# Interface mutations in a minibinder against an HPr family phosphocarrier protein

The target was an HPr family phosphocarrier protein from Opitutaceae.

Target sequence: MKTKIVRVPWPQGLHLLPAATIVRAAQRFRSSIHVRVGSRMSEATSILGLVVLCATLNTEVRIEIQGEDEREALHAVAACFESDPSTRP

Starting binder sequence: SSRIARVLKTLIREIKALAKDGDPDIDPELVKKLIGIAEFVLRFIRDNPDPSEEEKERVEKIVEKSLKEIDKLLEKLLDKFLEKQEDN

A model of the two together, with the target as the first chain:
């Protein structure tokens, strides 16, 4: 199991577009991927689940990954938090 | 549940905002379908506010199935947006 803490970089928070980016990245892997904000958690493969986390700008998000490709999955999902898709509608 | 209802109301608002600009990459039929399913679930929850123990499993399955369909349609709706951003 691997975990990593990232911060939400988007001014509008974890809204539809960045959530879709995360889901696309997570779908490439066989690992079980979860995203946690405080006591709330979602599968990284659910756009609706990620939006419901209501993570705002600079909110700490914990990425939790378990599986045979967890190292690669962690890099791909964490990379989503380094781009800013909210500047592109 | 009230949490699911709040999520669906937020979803409808965000989908309408995406569709507002008339972006050619947004499929209006997908928007209509997404809103329709979300509104169905909202009405269904409102009409079944206190299900009996016998009804609880049925109600949960209907809501869960609908939410999974919403997720699938969201992925289709936003797929072209994501392709466009990757080509940047």
């Amino acid at each position: 199991m691997k975990t990593k803490i990232v911060r939400v970089p988007w001014p509008q928070g974890l809204h539809l577009l960045p959530a879709a980016t995360i889901v696309r990245a997570a779908q490439r892997f066989r690992s079980s991927i979860h995203v946690r904000v405080g006591s709330r958690m979602s599968e990284a493969t659910s756009i609706l689940g990620l939006v419901v986390l209501c993570a705002t700008l600079n909110t700490e998000v914990r990425i939790e990954i378990q599986g045979e490709d967890e190292r690669e999955a962690l890099h791909a999902v964490a990379a989503c938090f380094e781009s800013d898709p909210s500047t592109r509608p | 549940s009230s949490r699911i209802a709040r999520v669906l109301k937020t979803l409808i608002r965000e989908i309408k905002a995406l569709a507002k600009d008339g972006d050619p990459d947004i499929d209006p039929e997908l928007v209509k379908k997404l809103i329709g399913i979300a509104e169905f679930v909202l009405r269904f929850i409102r009409d079944n506010p206190d299900p009996s123990e016998e009804e609880k499993e049925r109600v949960e399955k209907i809501v869960e199935k609908s939410l999974k369909e919403i997720d699938k349609l969201l992925e289709k709706l936003l797929d072209k947006f994501l392709e466009k951003q990757e080509d940047n």

All structures and effects on binding described here were predicted computationally, and none was measured.

## The C-terminal end, Asp71 and the middle of helix 1

The first step, Q85E, was predicted to be severely damaging. Near the end of helix 3, binder Gln85 had formed a hydrogen bond to the backbone of target Pro85, and the variant could not be placed reliably on the target. Glutamate cannot donate a hydrogen bond as the amide can, and it adds negative charge to an already acidic tail; either might have contributed.

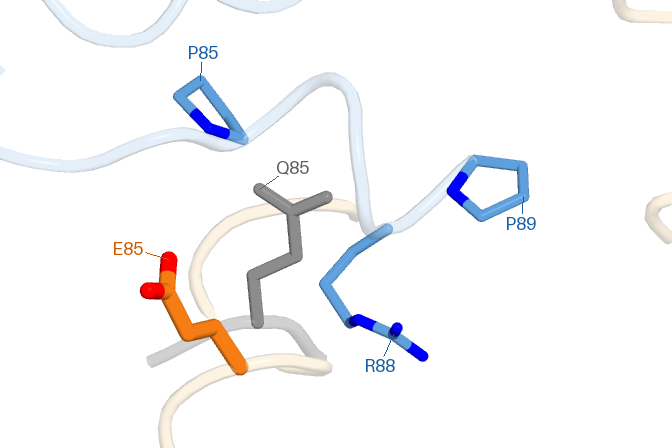
Q85E near target Pro85, Arg88 and Pro89, with the old side chain in gray, the new one in orange and target residues in blue. Throughout, dashed lines are the polar contacts of just the one model drawn; the text follows the consensus of the predictions, so the two can differ.

D71V/Q85S ranked far lower than the starting design, which remained the current lead. Binder Asp71, in helix 3, had hydrogen-bonded to target Ser46 and the backbone of Ile47 and Leu48, as suits a carboxylate at the start of a target helix. Valine cannot make these bonds, but no dependable complex was obtained and Q85S may have shared the blame.

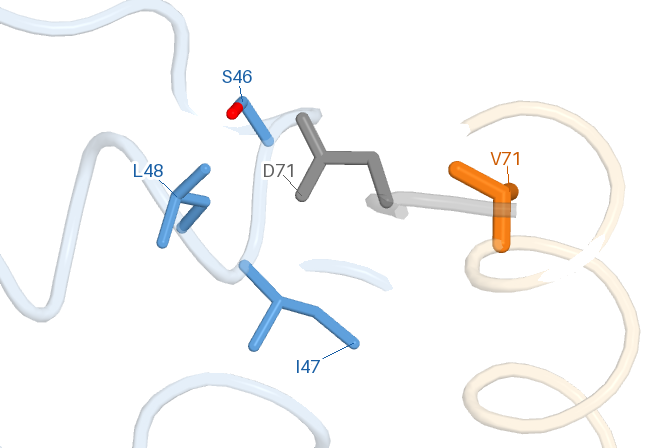
D71V overlaid on the earlier pose, with target Ser46, Ile47 and Leu48.

With L11F/E86M, computed binding went down sharply. Binder Leu11, in helix 1, had rested against target Leu16, while binder Glu86 had formed a salt bridge with target Arg24. A larger ring could crowd the first contact and methionine lacks the charge for the second, although the variant's uncertain placement confirmed neither explanation.

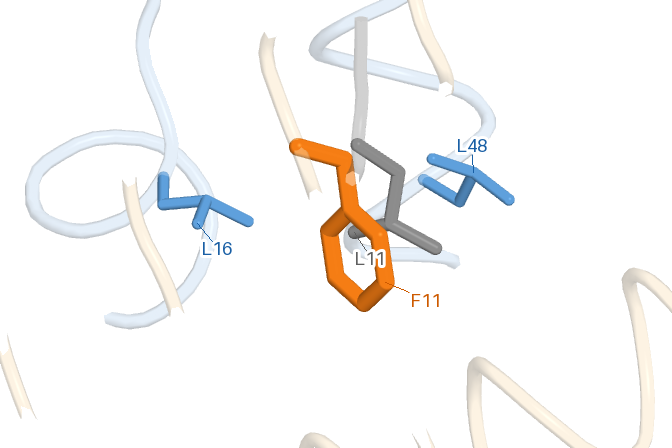
L11F beside target Leu16 and Leu48.

I15Y was predicted to bind much worse. Binder Ile15 had also touched target Leu16, and the tyrosine variant found no well-defined binding mode. A bulky ring with a polar tip may fit poorly against this aliphatic residue.

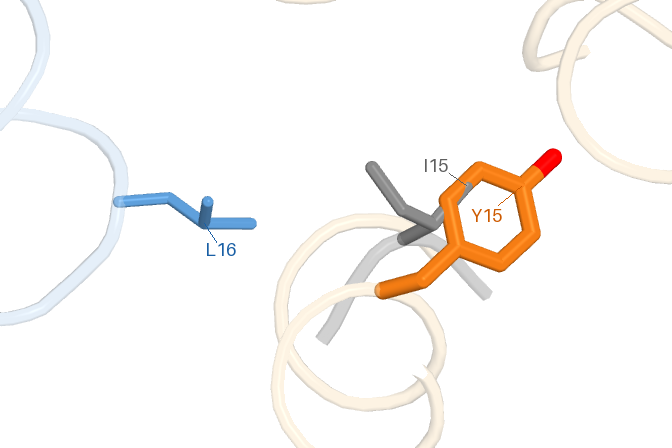
I15Y beside target Leu16.

I15D/Q85E was expected to hurt greatly. It put a charge in place of the hydrophobic contact with target Leu16 and removed the amide that had bonded to target Pro85, leaving no trustworthy complex. Because Q85E had been severely damaging alone, this step revealed little about aspartate itself.

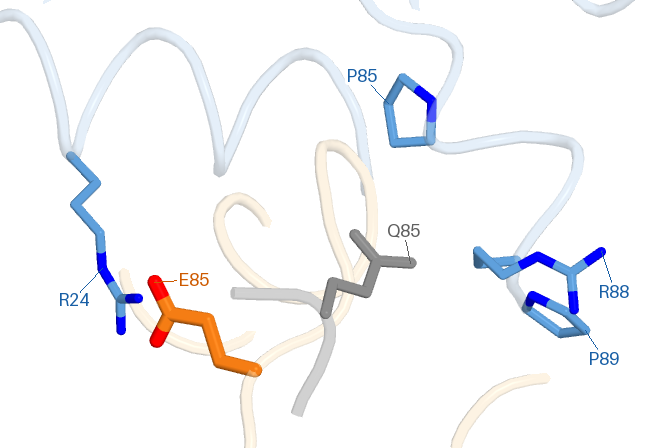
Q85E overlaid on the earlier pose, with target Arg24, Pro85, Arg88 and Pro89.

D71F/E83S ranked far below the current lead. Binder Glu83 had only grazed target Arg24, whereas Asp71 had made hydrogen bonds to target Ser46, Ile47 and Leu48 that phenylalanine cannot reproduce. Loss of the aspartate seemed the likelier cause, but it was not isolated, and the variant's position was unresolved.

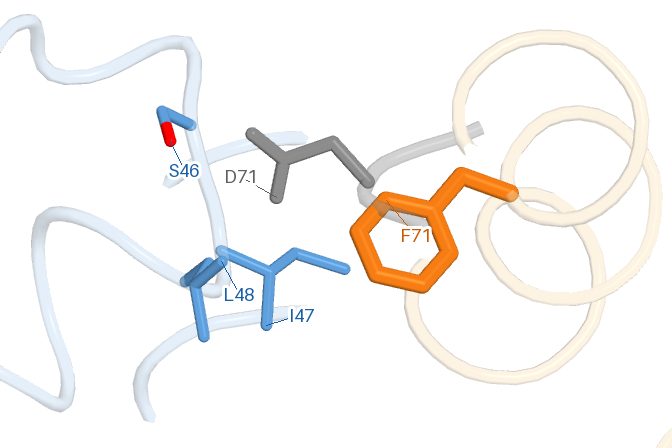
D71F overlaid on the earlier pose, with target Ser46, Ile47 and Leu48.

## Helix 1 and the central face of helix 3

V7A/P49A was predicted to be advantageous and became the current lead. Binder Ala7 kept the contact that valine had made with target Val52, and binder Glu14 gained packing against target His15. Binder position 49, in a loop, had no consistent target contact before or after. The smaller residue at position 7 may have let helix 1 settle differently, but neither mutation could be credited separately.

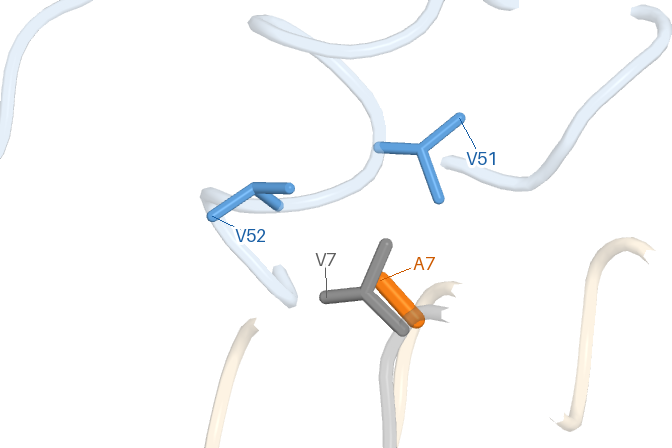
V7A with target Val51 and Val52, the old binder overlaid on the new pose.

On this new background, L74Q sent computed binding steeply down. Binder Leu74 had lain against target Leu16 and Ile47, and the variant could not be positioned with confidence. Glutamine is of broadly similar size, so the probable difficulty was burying a polar amide among hydrophobic side chains.

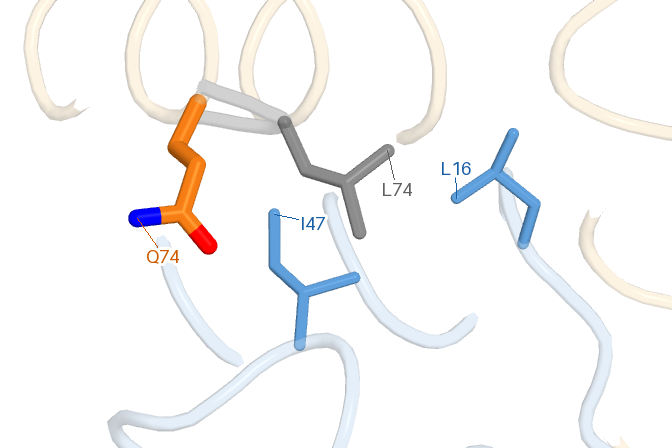
L74Q overlaid on the earlier pose, with target Leu16 and Ile47.

E14S/E75M was predicted to bind worse. Binder Glu14 had packed against target His15 and Leu16 and hydrogen-bonded to His15 and the Leu16 backbone; serine kept only the Leu16 packing. At binder position 75, methionine lost the hydrogen bond to target Gln27, retained contact with Ile47 and reached Val23. The added hydrophobic contact apparently did not repay the lost polar bonds.

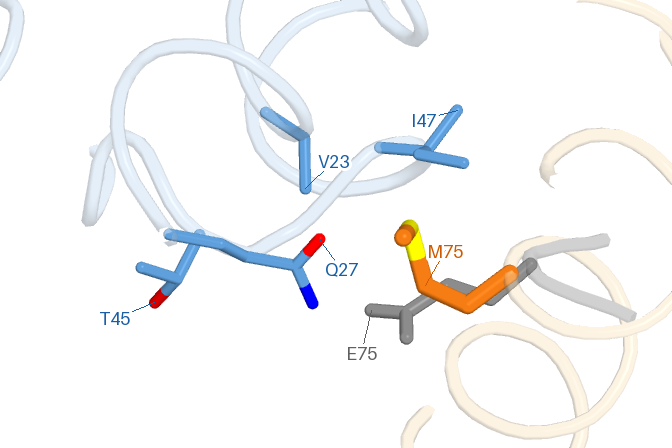
E75M among target Val23, Gln27, Thr45 and Ile47.

L74Q/L78K was predicted to be highly damaging. Binder Leu74 had covered target Leu16 and Ile47, and binder Leu78 had covered target Leu16 and Ala20; no reliable arrangement emerged after their replacement. A charged lysine would seem ill suited to this nonpolar patch, but L74Q alone had sufficed for a large loss.

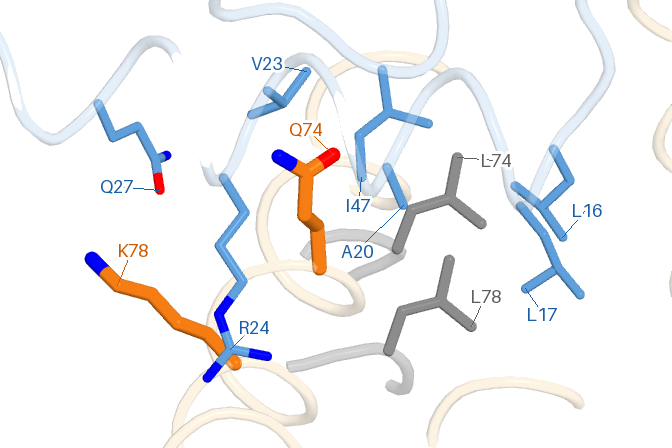
L74Q/L78K overlaid on the earlier pose, with target residues including Leu16, Ala20 and Ile47.

R3Y/L78M ranked higher and was carried forward. Binder Arg3 had touched target Arg40, Val52 and Cys54 and bonded to the Val52 backbone, but its positive charge lay close to that of Arg40. Tyrosine kept the packing against Arg40 and Cys54 without this like-charge pairing. Binder Met78 retained target Leu16 and Ala20 and also reached Leu17 and Ile47. Nearby, binder Leu74 exchanged target Leu16 for Leu48, and binder Glu75 lost contact with target Ile47. Relief of repulsion, the reach of the flexible methionine, or both could explain the gain.

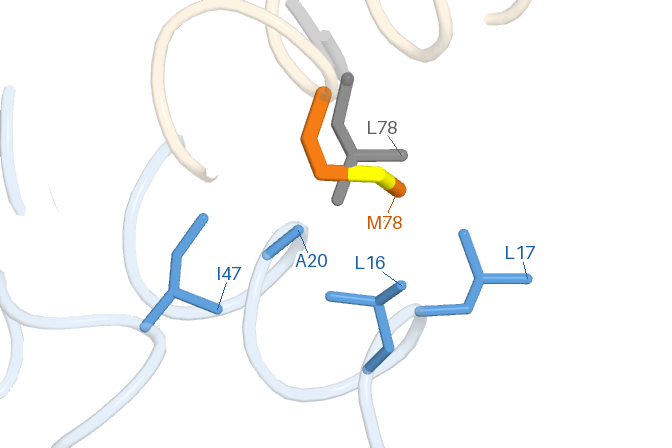
L78M with target Leu16, Leu17, Ala20 and Ile47.

L74M/M78I was predicted to bind far worse than the updated lead. Binder position 74 shifted from target Ile47 and Leu48 to Leu16 and Ile47, while binder position 78 gave up target Leu16 and Leu17 and picked up Val23. Binder Asp71 also stopped packing against target Leu48. Both replacements were hydrophobic, which suggested that side-chain shape mattered here as well as polarity.

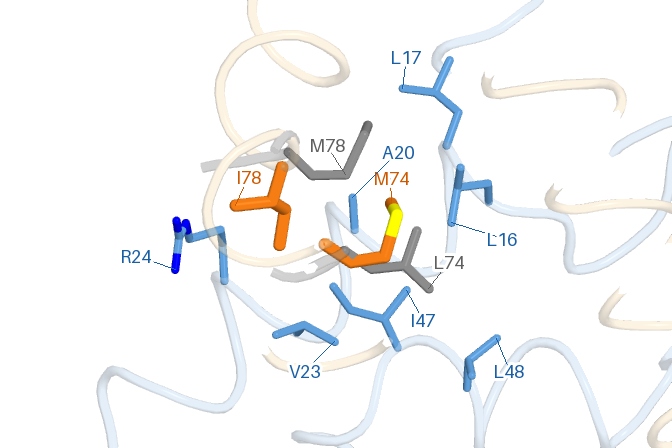
L74M/M78I with target residues including Leu16, Leu17, Val23, Ile47 and Leu48.

## The polar rim, position 78 and the supporting helices

D79N was predicted to be tolerated, with essentially no change in rank, and was not adopted. Binder Asn79 lost the salt bridge to target Arg24 but kept the backbone hydrogen bond to it. The charge appeared dispensable, perhaps because binder Glu86 could still pair with that arginine.

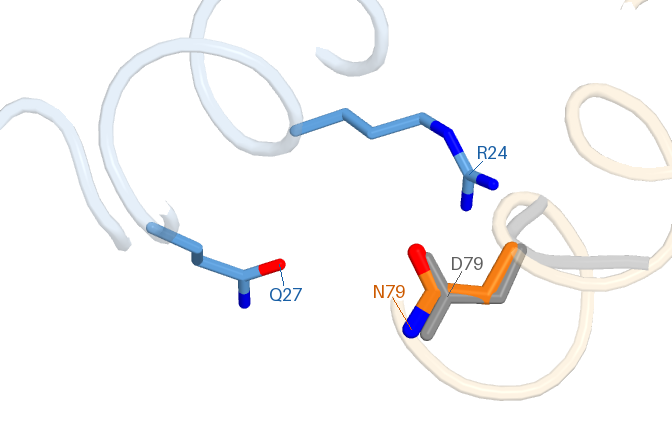
D79N near target Arg24 and Gln27.

V31A was expected to help, and the variant became the current lead. Neither valine nor alanine at this position in binder helix 2 made sustained contact with the target, so the contacts did not explain the gain. An adjustment of the binder's own packing was one possibility.

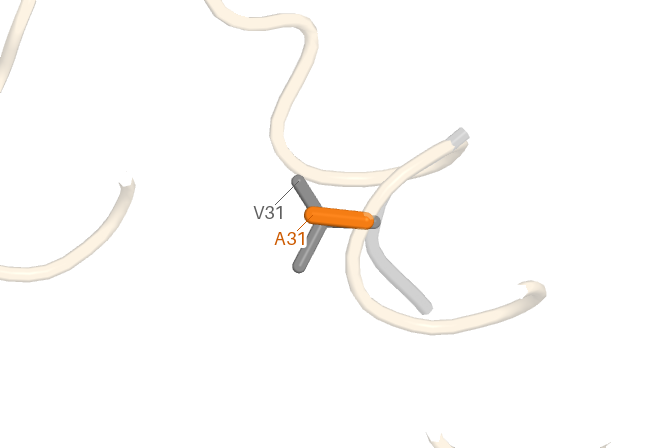
V31A, with no target residue close enough to be drawn.

With M78I alone, computed binding went down. In the current lead, binder Met78 touched target Leu16, Ala20 and Ile47, whereas isoleucine reached only Ala20. The shorter, β-branched side chain probably could not span the patch. The loss was milder than for L74M/M78I, hinting that L74M had carried its own cost, although the backgrounds differed.

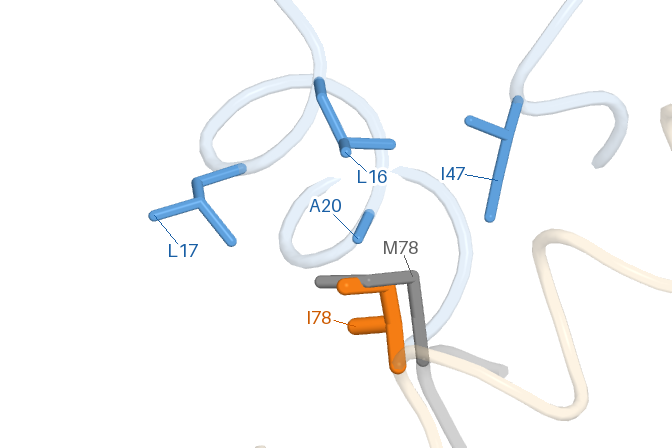
M78I with target Leu16, Leu17, Ala20 and Ile47.

E14D/E75H ranked about level with the current lead, which was retained. Binder Asp14 preserved the hydrogen bonds to target His15 and the Leu16 backbone, though it no longer packed against His15. Binder His75 traded the bond to target Gln27 for packing against Ile47 and a bond to its backbone. Set beside E14S/E75M, this suggested that hydrogen bonding at one or both positions mattered more than the exact residues.

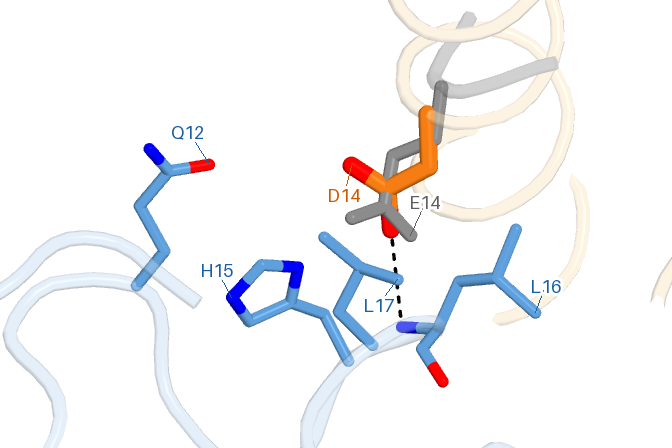
E14D near target Gln12, His15, Leu16 and Leu17.

V63I left computed binding practically unchanged and was not kept. This position in binder helix 3 had no persistent target contact with either residue, and the extra carbon was presumably accommodated without disturbing the interface.

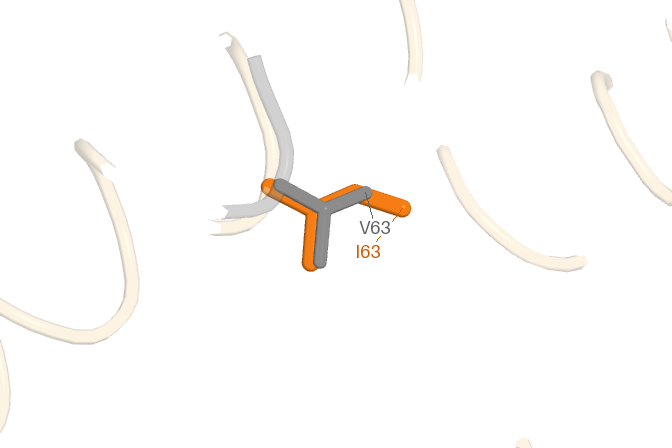
V63I, with no target residue near enough to be shown.

## The interface as a whole

The best design carried R3Y/V7A/V31A/P49A/L78M. It ranked far higher than the starting binder, and its interface was predicted with confidence.

Final binder sequence: SSYIARALKTLIREIKALAKDGDPDIDPELAKKLIGIAEFVLRFIRDNADPSEEEKERVEKIVEKSLKEIDKLLEKLMDKFLEKQEDN

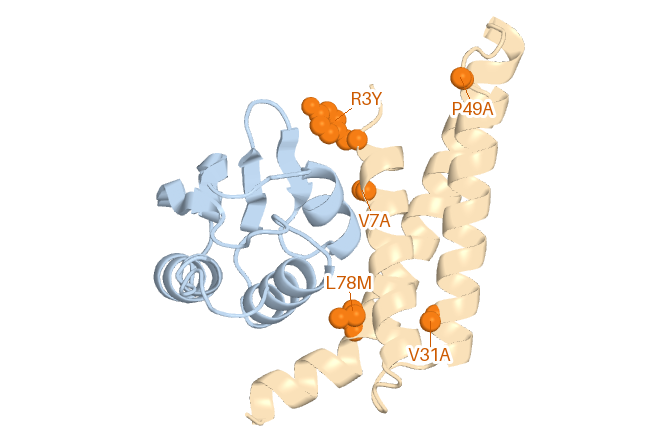
The final complex, with the target in pale blue, the binder in pale orange and side chains that differ from the start as orange spheres.

The predictions favored a binder that covered target Leu16, Ala20, Ile47 and Leu48 with well-fitted nonpolar side chains, notably leucine at binder position 74 and methionine at 78. Binder Leu11, Leu67, Ile70, Phe81 and Leu82 extended this surface. On helix 1, the preferred design set a small Ala7 against target Val51 and Val52, and an uncharged Tyr3 hydrogen-bonded to target Arg40, although each arrived with a second mutation. Away from the interface, alanine was favored over valine at binder position 31.

Around this core, the predictions favored polar partners: binder Asp71 for target Ser46 and the adjoining backbone, a carboxylate at binder position 14 for target His15 and the Leu16 backbone, and a hydrogen-bonding residue at binder position 75. These preferences were inferred from paired mutations. Binder Asp79 and Glu86 both paired with target Arg24, and the charge at 79 could be spared.

The binder changes to avoid, by prediction, were glutamine at 74, isoleucine at 78, tyrosine at 15 and glutamate at 85, each damaging alone, and probably also any hydrophobic replacement for Asp71.